The surface this nanobody covers on its target, a bacterial 4-fold beta flower domain-containing protein, is mostly loop, with a tryptophan set among charged residues and a little helix alongside.

Target: MGLYTKNGRPLQVVNDKIYSKSGKIVGRIKGKNVYGTDGAYVGTIVSERLLYRSTYSGRRSSSFTAGNRMGTSKANRVKSALWGDEPNIPD

Starting nanobody: QLQLVESGGGLVQAGGSLRLSCTASGSVKIMGWFRQGPGKEREFVAVIDVSSGLTYYVDSVKGRFTISRDNAKNTLYLQMNSLKSEDTAVYYCAAIRRLDGRSKDYWGKGTRVTVSS

Every structure and outcome here is a computed prediction, not an assay measurement. Numbering runs sequentially along each chain and follows no antibody scheme. Residues belong to the binder unless marked as the target's.

## Round 1

Problem: D49 forms a salt bridge with target K79, and I96 rests against target W83 and G84. Would D49Y with I96M hurt binding?

Solution: No, it should help, and this becomes the running best. Y49 gives up the salt bridge, lies against target A81, and hydrogen-bonds to that residue's backbone and target K6. M96 keeps the isoleucine's contacts, while E41 gains a salt bridge to target K32. Tyrosine's reach may help, but neither substitution is tested alone.

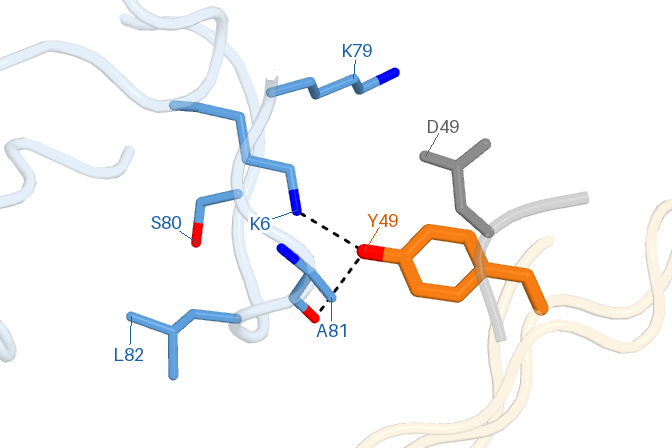
D49Y, with the old side chain gray, the new one orange, and target K6, K79 and A81 blue. Throughout, dashed lines are the polar contacts of just the one model drawn; the text goes by what most predictions agree on, which may be fewer bonds.

## Round 2

Problem: G32 grazes target W83. If I introduce G32Y, does binding go down?

Solution: Yes, predicted binding drops sharply, and no reliable complex emerges. Glycine probably leaves room for the tryptophan that a tyrosine ring would take away.

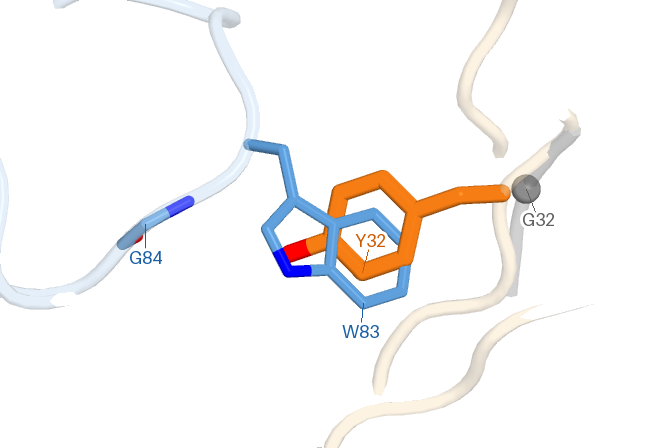
G32Y laid onto the earlier pose, beside target W83 and G84.

## Round 3

Problem: I30 leans on target W83. What does I30R do to binding?

Solution: It strengthens predicted binding and is carried forward. R30 lies against target W83 and G84 and forms a salt bridge with target D85, which R98 releases. Arginine's long stem seems to preserve the packing while its tip adds a complementary charge.

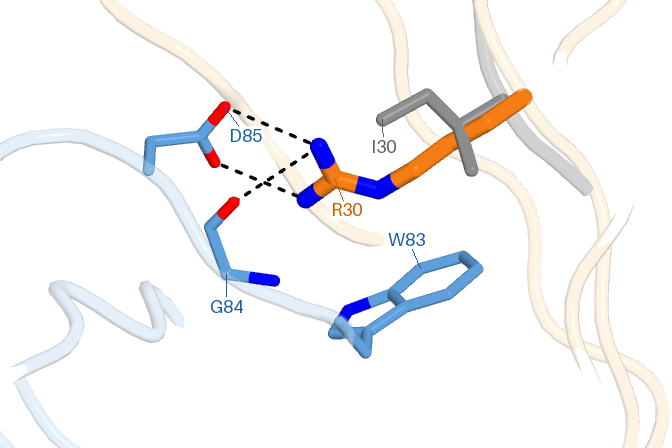
I30R with target W83, G84 and D85.

## Round 4

Problem: Y49 hydrogen-bonds to target K6, A81 and L82, A94 touches target W83, and D105 hydrogen-bonds to target S54 and W83. Can I order Y49F, A94E and D105Q together without losing binding?

Solution: No, binding likely drops steeply. The binder cannot be placed with confidence. Removing the tyrosine's hydroxyl or pushing a charge against the tryptophan could each be responsible.

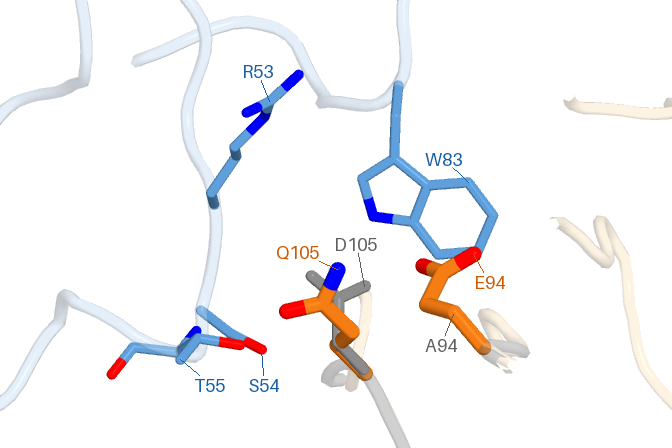
D105Q and A94E laid onto the earlier pose, near target S54 and W83.

## Round 5

Problem: G32 and L54 brush target W83 and A81 respectively, while Y49 both packs and hydrogen-bonds at target A81. Would G32E, Y49K and L54R hurt binding?

Solution: Yes, they are predicted to hurt badly, leaving no dependable pose. Glutamate may crowd the tryptophan, and the new positive charges may repel target K6 and K79.

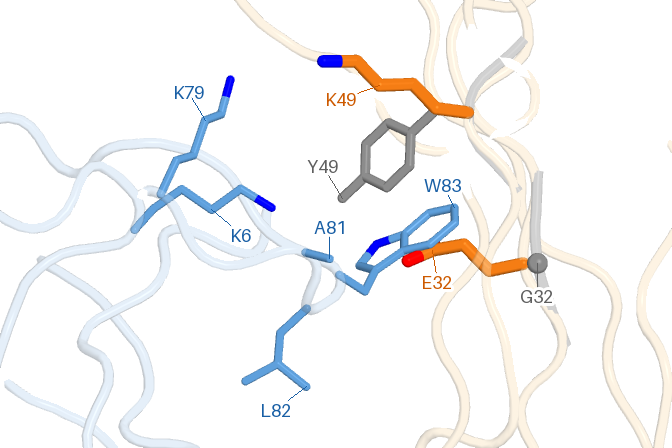
Y49K and G32E laid onto the earlier pose, with target K6, K79 and W83.

## Round 6

Problem: R30 pairs with target D85, L54 skims target A81, and D105 hydrogen-bonds to target S54 and W83. If I introduce R30L, L54V and D105V, does binding go down?

Solution: Yes, modelled binding falls a long way, and the binder shifts. L30 only grazes target S54 and W83, V54 has no lasting partner, and V105 meets target T55. Y49 turns from target K6 to target W83. These nonpolar side chains cannot form salt bridges or hydrogen bonds, which may have held the binder in position.

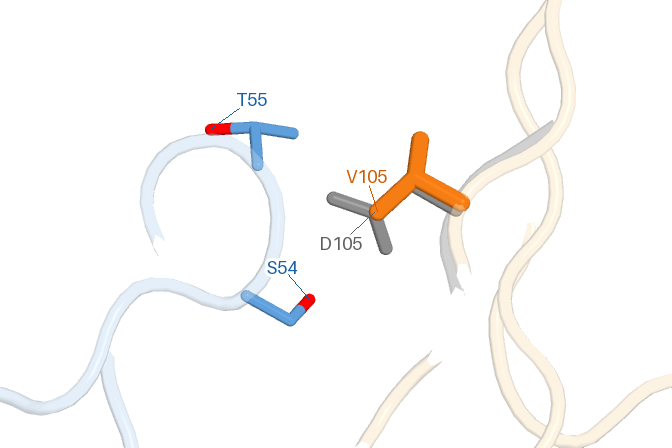
D105V near target S54 and T55, with the old binder laid onto the new pose.

## Round 7

Problem: K29 has no stable contact with the target in the running best. What does K29S do to binding?

Solution: It greatly weakens predicted binding, and no convincing complex forms. The contacts do not explain why.

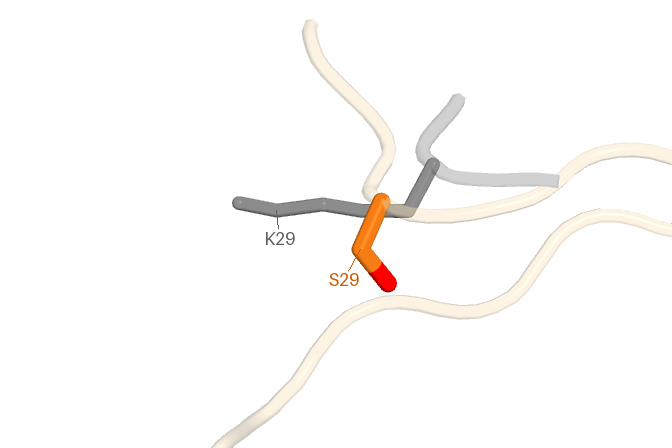
K29S, with no target residue close enough to draw.

## Round 8

Problem: G32 and A95 each lightly touch target W83. Can I order G32W with A95Y without worrying about binding?

Solution: No, a large loss is expected, and the binder's placement becomes uncertain. Crowding around the tryptophan would fit the other substitutions at position 32, though A95Y may contribute.

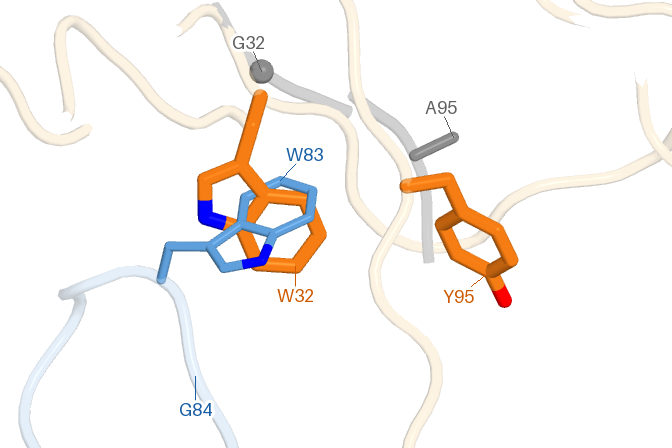
G32W and A95Y laid onto the earlier pose, beside target W83 and G84.

## Round 9

Problem: L99 makes no consistent contact with the target. Would L99I hurt how the binder sticks?

Solution: No, it likely has no real effect, and the running best keeps L99. The similar isoleucine finds no steady partner either.

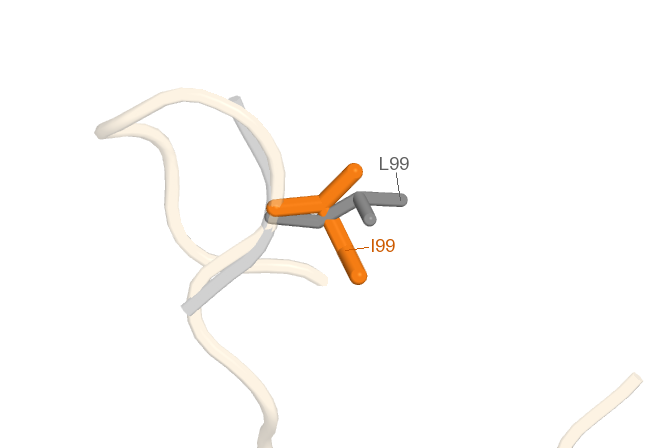
L99I, with no target residue within drawing range.

## Round 10

Problem: K104 only just reaches target S54. If I introduce K104A, does binding go down?

Solution: Yes, computed binding drops heavily, with no trustworthy pose. So faint a contact does not account for the loss. The lysine might instead support the shape of its own loop.

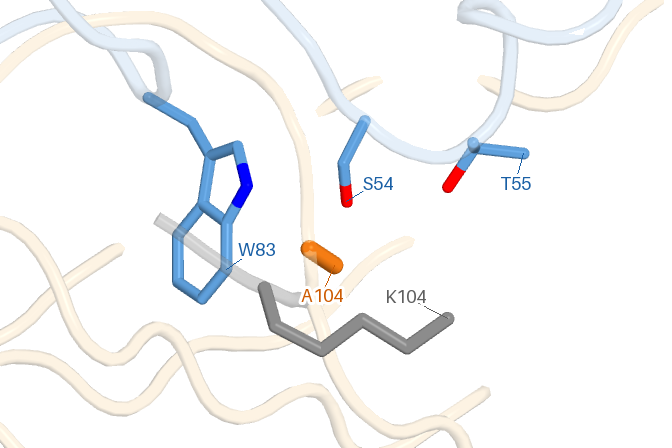
K104A laid onto the earlier pose, near target S54, T55 and W83.

## Round 11

Problem: K29 and D100 lack steady target contacts. D105 hydrogen-bonds to target S54 and W83 and sits near the like charge of target D85. What do K29S, D100G and D105E do to binding?

Solution: They strengthen predicted binding, and all join the running best. S29 and G100 have no regular partners. E105 forms a salt bridge with target R53 and hydrogen-bonds to target S54, T55 and W83. Glutamate's extra carbon plausibly carries the charge toward the arginine and away from target D85, although this round does not isolate it. K29S, so damaging alone, is tolerated here, which suggests its effect depends on context.

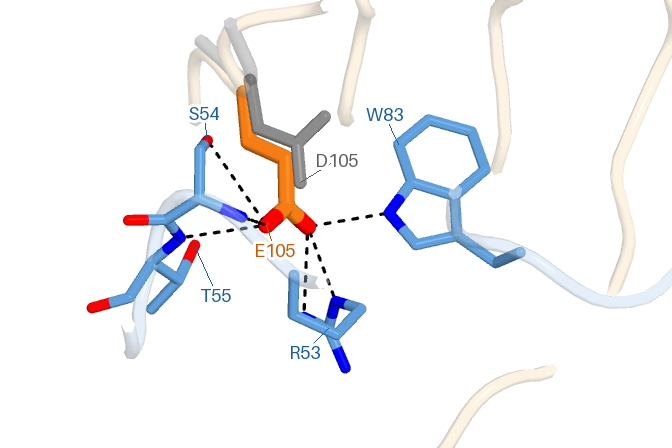
D105E with target R53, S54, T55 and W83.

## Round 12

Problem: V47 sits against target W83, and R102 against target Y52. Can I order V47I with R102G without losing binding?

Solution: No, binding is expected to be far weaker, with no settled arrangement. Isoleucine may crowd the tryptophan, or glycine may sacrifice the tyrosine contact and loosen the binder's loop.

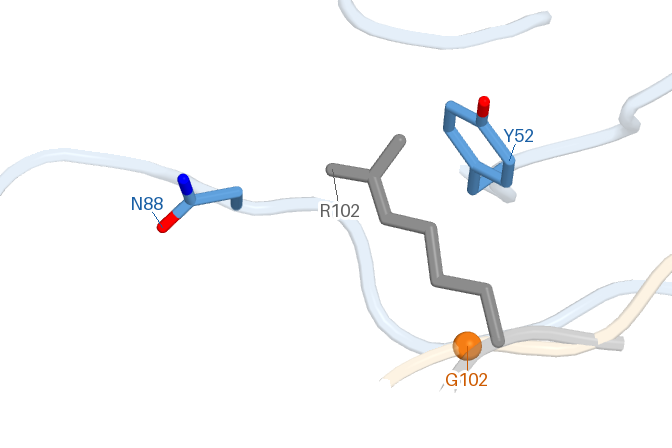
R102G with target Y52 and N88.

## Round 13

Problem: R30 bonds to target D85 and the backbone of target G84, M96 lies against target W83 and G84, and R98 has no steady partner. Would R30K, M96K and R98Y hurt binding?

Solution: Yes, the predicted harm is severe, and no clear pose remains. K96 would put a charge against the tryptophan, and K30 may not reproduce arginine's hydrogen bonding.

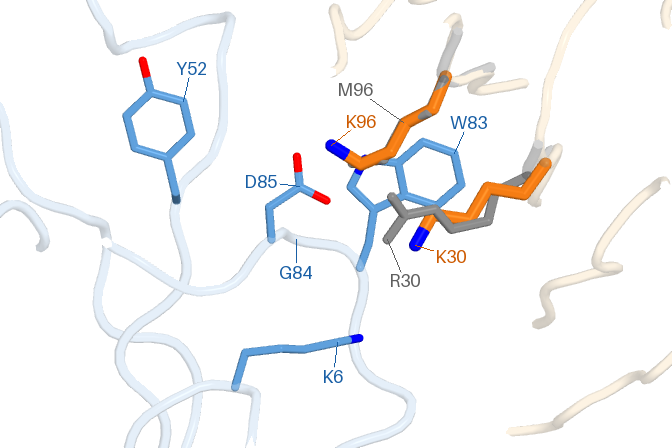
R30K and M96K with target W83, G84 and D85.

## Round 14

Problem: V47 touches target W83, while E105 engages target R53, S54, T55 and W83. If I introduce V47F and E105H, does binding go down?

Solution: Yes, it is predicted to plunge, with no credible complex. Histidine presumably forfeits the salt bridge, and phenylalanine may be too bulky beside the tryptophan.

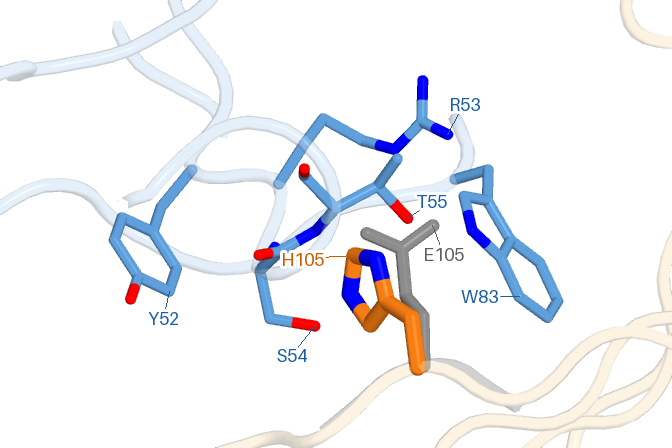
E105H laid onto the earlier pose, with target R53, S54, T55 and W83.

## Round 15

Problem: L99, now next to G100, still has no lasting target contact. What does L99I do to binding here?

Solution: Nothing notable; predicted binding holds steady, and L99 stays. I99 also remains unengaged, which probably explains the indifference.

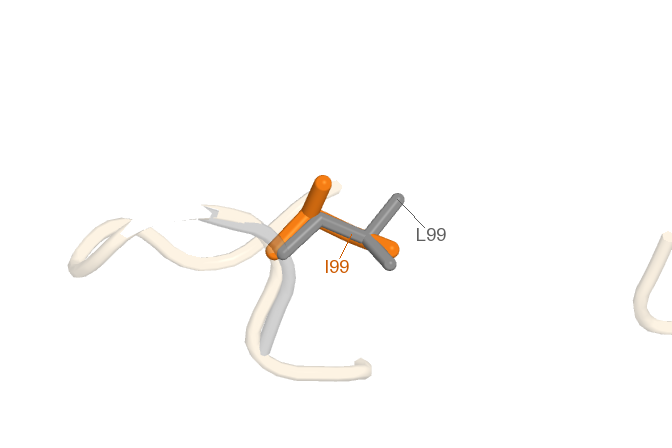
L99I, with no target residue near enough to show.

## Round 16

Problem: R30 pairs with target D85, and Y49 hydrogen-bonds to target K6 and A81. Can I order R30Y with Y49N without worrying about binding?

Solution: No, binding likely falls sharply, and the pose is unresolved. Tyrosine cannot replace the salt bridge, and asparagine may be too short for the contacts Y49 makes.

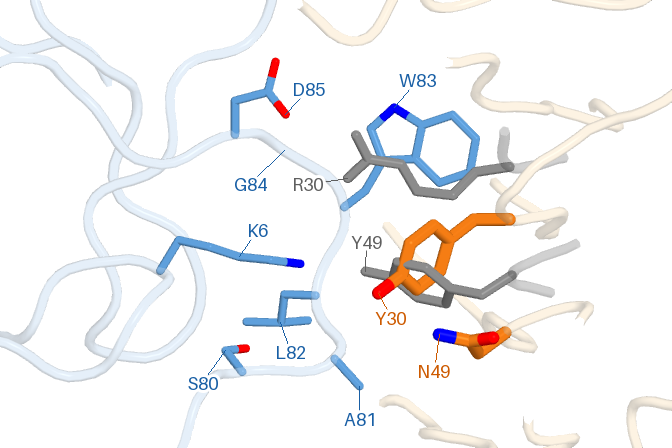
R30Y and Y49N with target K6, A81, W83 and D85.

## What the predictions favor

The overall best comes from round 11. It carries K29S, I30R, D49Y, I96M, D100G and D105E, has a confidently modelled interface, and is predicted to bind far better than the start.

Final nanobody: QLQLVESGGGLVQAGGSLRLSCTASGSVSRMGWFRQGPGKEREFVAVIYVSSGLTYYVDSVKGRFTISRDNAKNTLYLQMNSLKSEDTAVYYCAAMRRLGGRSKEYWGKGTRVTVSS

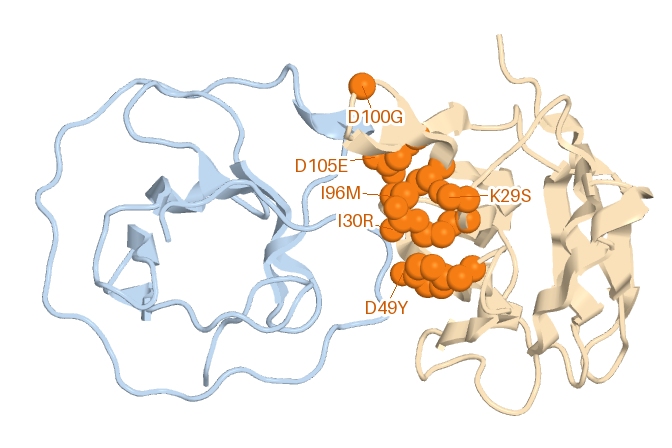
The final complex, with the target pale blue, the binder pale orange, and side chains that differ from the start as orange spheres.

The predictions favor a nonpolar cradle for target W83, built from F34, F44, V47, A94 and M96, with glycine at position 32 apparently leaving room. Around it they favor long charged side chains: R30 for target D85, E105 for target R53 and the adjoining helix, and E41 for target K32. Y49 and Y56 supply aromatic packing at target A81, and Y49 adds hydrogen bonds.

They argue against extra bulk or charge inside the cradle and against stripping polar groups from its rim, though much of that evidence comes from combined substitutions. Sparse contact does not make a position safe to change: L99I is neutral, but K104A and K29S each carry a large predicted cost alone.